Side-chain replacements in an antibody Fv against a DUF2007 protein

The target was a DUF2007 domain-containing protein from Bacillales.

Target sequence: METTLTAAFKKKTDLDLAAKALRKQGVLDLRIHNVIENKESSGTTTYSMDVFVEKSRWRQAEDTLIRHGGQL

Starting heavy and light chains, each numbered sequentially: VH: EVQLQQSGPELVQPGASVKISCKTSGYDITEYRVHWVKQSHGKSLEWIGGILAWSGYISYKQSFKDKATLTVDKSSSTAYMELNSLTSEDSAVYYCATIFEAYWGQGTLVTVSA VL: DILLTQSPAILSVSPGERVSFSCRASQSVNNRLHWFQQRINGSPRLLIEYASTLASGIPSRFSGSGSGTDFTLTINSVESEDIADYYCQQAYKLLTTFGSGTKLEIK

Computed backbone of the complex, before any changes:
Amino acid sequence: METTLTAAFKKKTDLDLAAKALRKQGVLDLRIHNVIENKESSGTTTYSMDVFVEKSRWRQAEDTLIRHGGQL
Amino acid sequence: EVQLQQSGPELVQPGASVKISCKTSGYDITEYRVHWVKQSHGKSLEWIGGILAWSGYISYKQSFKDKATLTVDKSSSTAYMELNSLTSEDSAVYYCATIFEAYWGQGTLVTVSA
Amino acid sequence: DILLTQSPAILSVSPGERVSFSCRASQSVNNRLHWFQQRINGSPRLLIEYASTLASGIPSRFSGSGSGTDFTLTINSVESEDIADYYCQQAYKLLTTFGSGTKLEIK
């Protein structure tokens, strides 16, 4: 009944806005993880979000992640 | 500082019900799922279910669907788990946990007497 | 449900030794595998999240590795305070599960 979407964000503020919107949509859960990425240049951090949604609503969640700059 | 304070030990008779409380502080209880975990003496951890207060969504492990009822009182920042129709197999320590299990309550011992 | 099998059930080592704990999942959980420590009479304590990320306040002698189905928790040099039970947990599915546990004893 559930599915999981994972998106990466370059900006924490974009992730926070996405999370707020997803909570308002009534997603089943979400989990945020700060990913320290391989560095070809100095010091970038990627922020990751796992979104647990009902299978019937996964497209709405995906659209929200993309609208806020999420890379699936 | 995030804290989860559980209600005290319970000694109950078979067939009774018990309601365990988990009072949270230091964060917004509505933002994170509260999980409940059972640990029988000398046994591993067993997930019971979780409740996300901002949506009201509750998930249960199938074996606990008819045993446990999860609720949250947002105004007191307290999560509850009620266990019904108790048997000796329900004797265990029960934990609440939140913020992706980074924070745990101290556990509540439930003993079902014969 | 995703089953997590931990082996061995009991590890017995001397202080200062390197020890490794195994957790195997019945299906891929990507890196959504977390590790917990539980000392006697204590609540579980998060050690490692996302297979390899040290949780806040956890000593650097702890490390985690693996992805997919095979995961390892390692203590580089065991200390007496590490006497505990160790559990893995998958959070790949909303229906989260815990492993069977491994007890660490110090000789």

All structures and binding effects described here were predicted by a model, and none is an experimental result.

The first variant replaced R with M at heavy position 33, in CDR-H1. The arginine packed on target D29, formed a salt bridge with it and hydrogen-bonded to the backbone of target L28. Predicted affinity fell sharply, and the variant could not be placed reliably on the target. Methionine offers length without charge, and the starting interface may have been too fragile to spare those polar bonds.

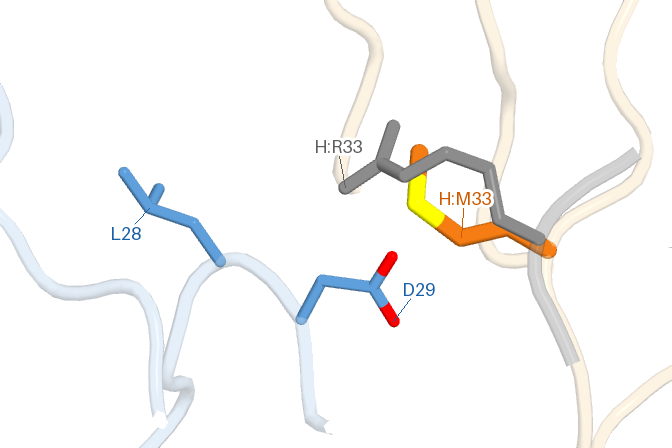
Heavy R to M at position 33, overlaid on the earlier pose near target L28 and D29, with the old side chain gray, the new one orange and the target blue. Each close-up shows one of several predicted models, with close polar atoms joined by dashes; some don't hold up in repeat predictions, and the text doesn't count them.

Next came L to V at light position 94, in CDR-L3. The leucine rested on target L28 and F52, and its backbone hydrogen-bonded to target E2. This replacement was expected to hurt. No dependable pose emerged, though the shorter valine may have struggled to reach the hydrophobic patch.

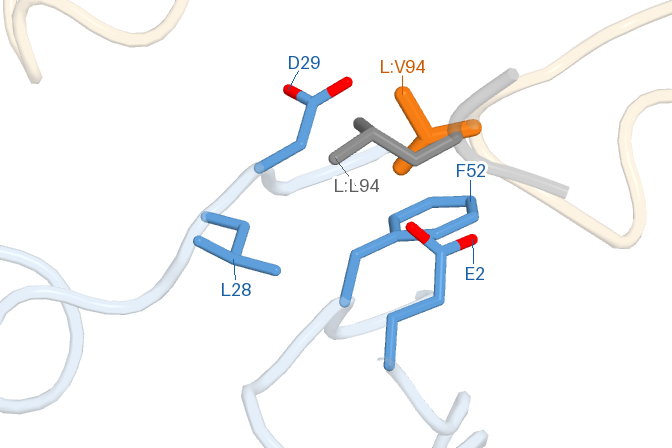
Light L to V at position 94, with target E2, L28, D29 and F52.

At heavy position 100, in CDR-H3, F was changed to H. The phenylalanine lay against target L30 and R31. The change was expected to enhance affinity greatly, and it entered the working design. Histidine packed on target R31 and I32, hydrogen-bonded to the I32 backbone and used its own backbone to bond with R31. Heavy E101 took over the salt bridge to target R31 from light E49, and heavy E31 engaged target R23. A ring that can hydrogen-bond probably suited the exposed backbone of this strand better than a nonpolar one.

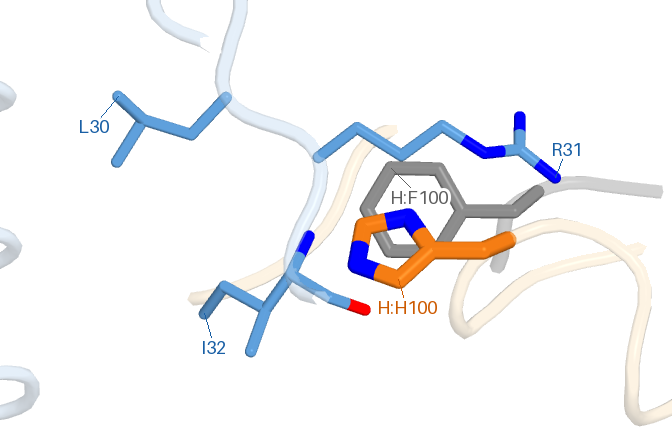
Heavy F to H at position 100, with target L30, R31 and I32.

The following variant carried R to Y at heavy position 33, where the arginine still packed and paired with target D29. It was predicted to be highly damaging, and its pose was uncertain. Besides lacking the charge, a broad, rigid ring may have fitted poorly where a slender chain had been.

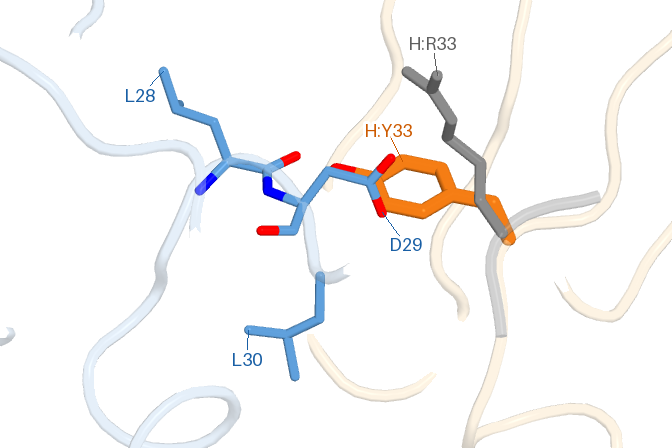
Heavy R to Y at position 33, overlaid on the earlier pose near target L28, D29 and L30.

Two replacements were then combined: L to A at heavy position 52, in CDR-H2, and L to P at light position 94. Heavy L52 only grazed target V27, L28 and D29. Light L94 packed on target E2, L28, D29 and F52 and kept its backbone bond to E2. Predicted affinity rose, and both replacements joined the working design. Alanine just brushed L28, while proline retained the packing on E2 and F52 but lost the hydrogen bond. Heavy R33 regained its bond to the target L28 backbone, and heavy W54 bonded to the target V27 backbone and packed on D29. This variant alone could not show which replacement was responsible.

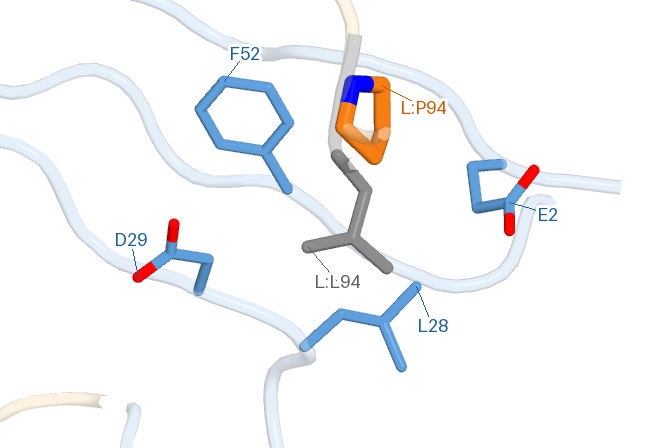
Light L to P at position 94, with target E2, L28, D29 and F52.

A to L at heavy position 52 put back the leucine, in place of an alanine that hardly touched target L28. This was expected to reduce affinity severely. Leucine packed on L28, but the pose shifted. Heavy R33 and Y57 picked up contacts around the target's N-terminus, while heavy E31 and W54 lost contacts with target R23, and heavy R33 lost its bond to the L28 backbone. The small side chain therefore seemed to matter, probably by letting its neighbors settle against the target, and alanine stayed.

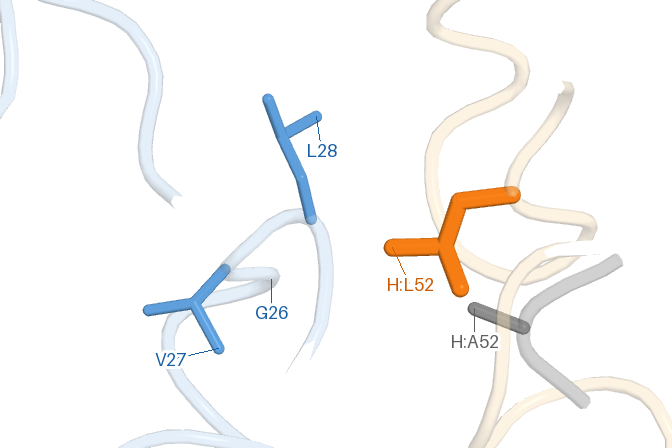
Heavy A to L at position 52, with target G26, V27 and L28.

In CDR-L2, Y became N at light position 50, where the tyrosine packed on target H33. The replacement was predicted to be damaging. Asparagine still touched H33 and added hydrogen bonds to it and to the target N34 backbone. Other contacts formed too, but bonds were lost from heavy R33 to target L28, light R32 to target T6 and light T53 to target H33. The new polar bonds apparently did not make up for the aromatic surface and the rearrangement.

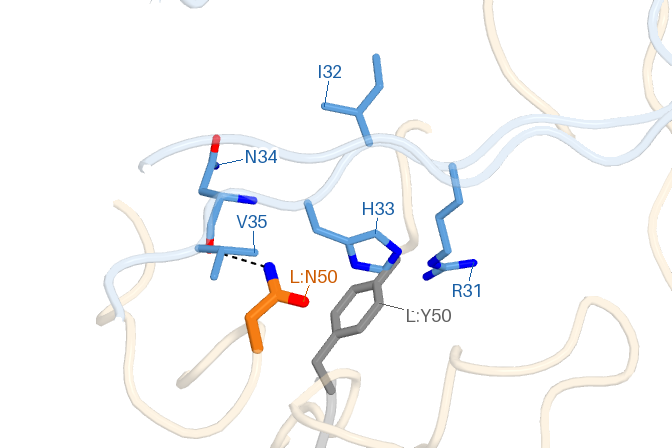
Light Y to N at position 50, with target R31, I32, H33, N34 and V35.

Heavy position 100 was then changed from H to G. The histidine packed on target R31 and bonded to the backbone of target I32. A steep fall in predicted affinity followed, with no trustworthy pose. Glycine removed the side chain behind both contacts and may also have loosened the loop.

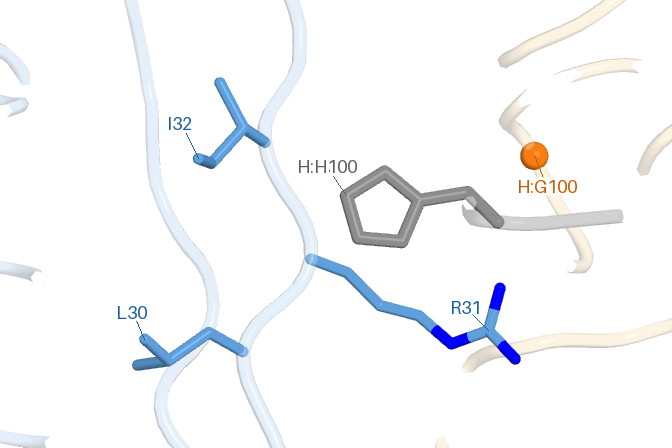
Heavy H to G at position 100, overlaid on the earlier pose near target L30, R31 and I32.

Another variant had K to L at light position 93, whose lysine made only glancing contact with target F52. It was expected to hurt. Leucine packed on target D29, L30, D50 and F52, but the pose moved, and although heavy W54 and S55 gained contacts, heavy R33 lost its bond to the target L28 backbone. Pressing a nonpolar group against two aspartates may have cost more than the extra packing returned.

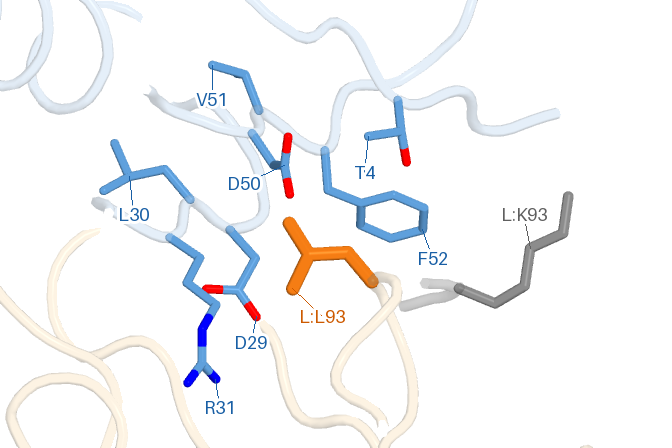
Light K to L at position 93, with target T4, D29, L30, R31, D50, V51 and F52.

P to L at light position 94 restored the starting residue where proline had packed on target E2 and F52. This was predicted to be advantageous and was carried into the working design. Leucine kept those contacts, reached target L28 and recovered the backbone hydrogen bond to E2, plausibly because it has the amide hydrogen that proline lacks. The earlier paired gain could thus be credited to heavy A52.

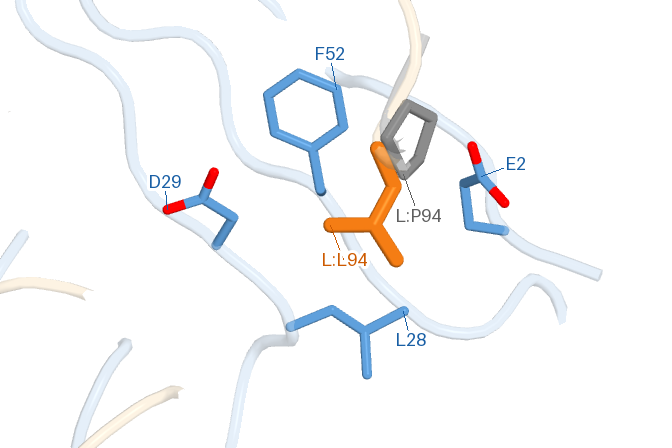
Light P to L at position 94, with target E2, L28, D29 and F52.

At heavy position 54, W was replaced with A. The tryptophan packed on target R23, V27 and D29 and hydrogen-bonded to the V27 backbone. Predicted affinity fell. Alanine made no lasting contact, and a new touch between light L94 and target D29 did not compensate. A large ring seemed necessary to span the target's helix and neighboring loop.

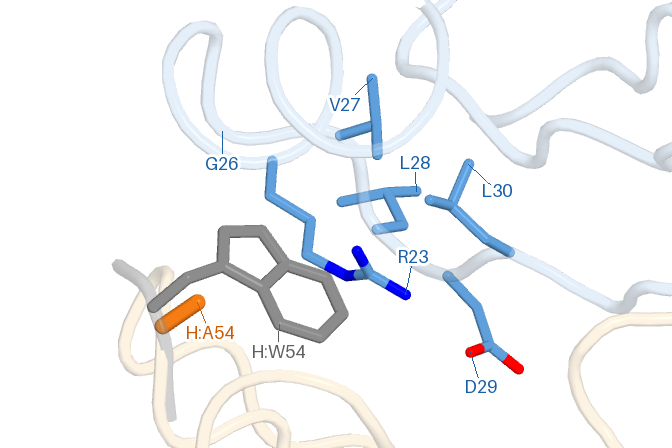
Heavy W to A at position 54, with target R23, G26, V27, L28, D29 and L30.

The next variant joined R to M at heavy position 33 with W to A at heavy position 54. In the working design, the arginine held target L28 and D29, and the tryptophan covered target R23, V27 and D29. The pair was expected to hurt badly. Methionine kept only the packing on D29, and alanine scarcely reached R23. The predicted loss exceeded that from A54 alone, perhaps because two neighboring holds on one stretch of the target went together.

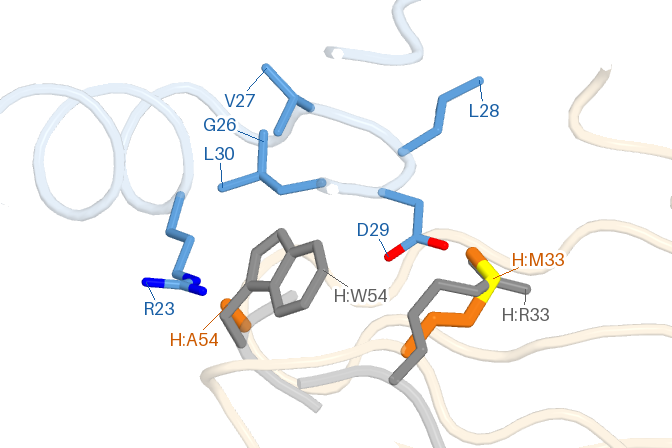
Heavy W to A at position 54 and R to M at position 33, with target R23, G26, V27, L28, D29 and L30.

Y to F at light position 50 removed the hydroxyl from the ring lying on target H33. It was predicted to be tolerated, and the working design kept tyrosine. Phenylalanine packed on H33 as well. Together with the asparagine variant, this suggested that the ring was the useful part.

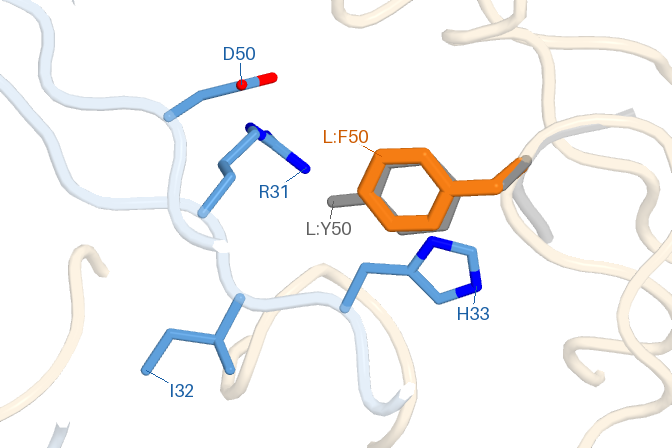
Light Y to F at position 50, with target R31, I32, H33 and D50.

R to M at heavy position 33 was then tried alone in the working design, where arginine bonded to the target L28 backbone and paired with target D29. Predicted affinity was essentially unchanged, and arginine was retained. Methionine packed on D29, heavy H35 gained a hydrogen bond to target R31, and light L94 reached D29, while heavy W54 lost its packing on target V27. The same replacement had been very costly in the starting design, so heavy H100 and A52 may have made the interface less reliant on the salt bridge.

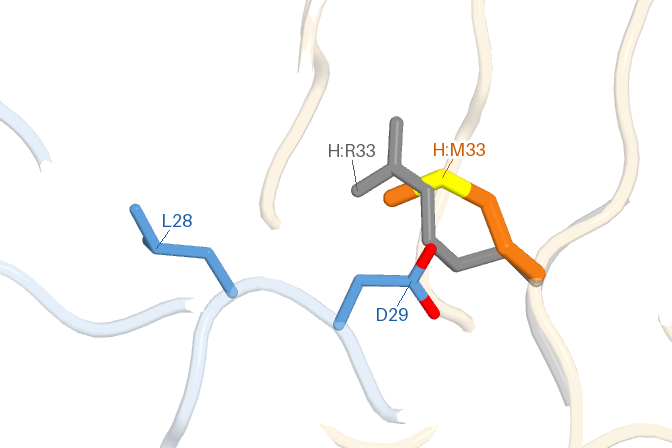
Heavy R to M at position 33, with target L28 and D29.

At heavy position 57, Y was changed to S. The tyrosine packed on target L28. This was expected neither to help nor to hurt, and it was not adopted. Serine made only faint contact with L28, suggesting that the ring contributed little, perhaps because light L94 also covered that residue.

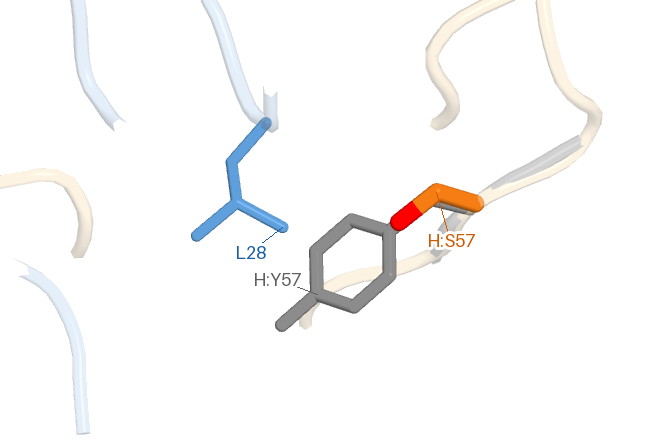
Heavy Y to S at position 57, with target L28.

R to M at heavy position 33 was also combined with Y to S at heavy position 57, replacing the arginine on target L28 and D29 and the tyrosine on L28. The combination was predicted to be tolerated but gave no advantage, so the working design stood. Methionine packed on D29, serine grazed L28, and light L94 lost its backbone bond to target E2. The contacts did not explain why these losses cost so little.

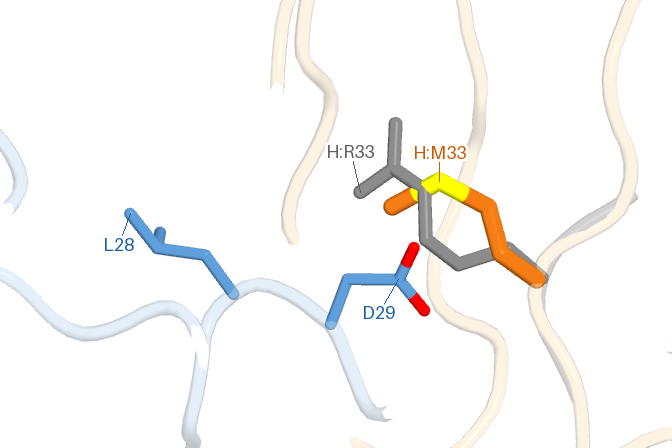
Heavy R to M at position 33, with target L28 and D29.

The best design overall differed from the start by F to H at heavy position 100 and L to A at heavy position 52. It had a confidently modelled interface and much higher predicted affinity.

Final sequences: VH: EVQLQQSGPELVQPGASVKISCKTSGYDITEYRVHWVKQSHGKSLEWIGGIAAWSGYISYKQSFKDKATLTVDKSSSTAYMELNSLTSEDSAVYYCATIHEAYWGQGTLVTVSA VL: DILLTQSPAILSVSPGERVSFSCRASQSVNNRLHWFQQRINGSPRLLIEYASTLASGIPSRFSGSGSGTDFTLTINSVESEDIADYYCQQAYKLLTTFGSGTKLEIK

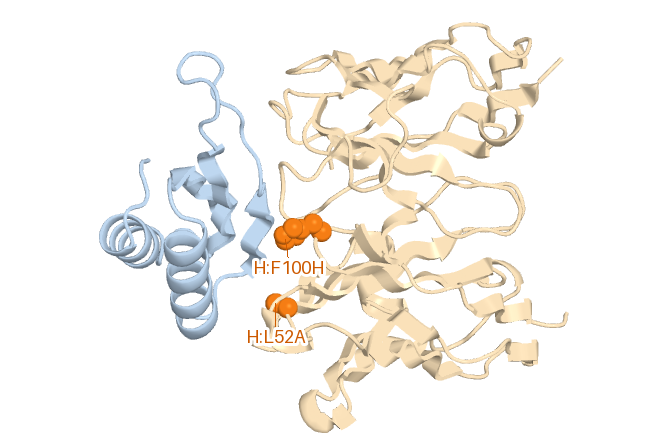
The final complex, with the target pale blue, the antibody pale orange and the side chains that differ from the start as orange spheres.

The predictions favored a binder that followed the target strand from L28 to H33 and hydrogen-bonded to its backbone. They preferred histidine at heavy 100 against target R31 and I32, a small residue at heavy 52, and tryptophan at heavy 54 across target R23, V27 and D29. On the light chain, they favored an aromatic ring at 50 on target H33 and leucine at 94 on target E2, L28 and F52. Salt bridges from heavy E101 to target R31 and from light R32 to target D50 completed the modelled interface, though neither position was varied.

Arginine was the safest choice at heavy 33, opposite target D29, with methionine tolerated only in the improved design with heavy W54 intact. Heavy 57 could do without its ring. The predictions argued against tyrosine at heavy 33, leucine at heavy 52 or light 93, valine or proline at light 94, and cutting back the rings at heavy 54, heavy 100 or light 50. Extra local contacts were not favored when they displaced the rest of the interface.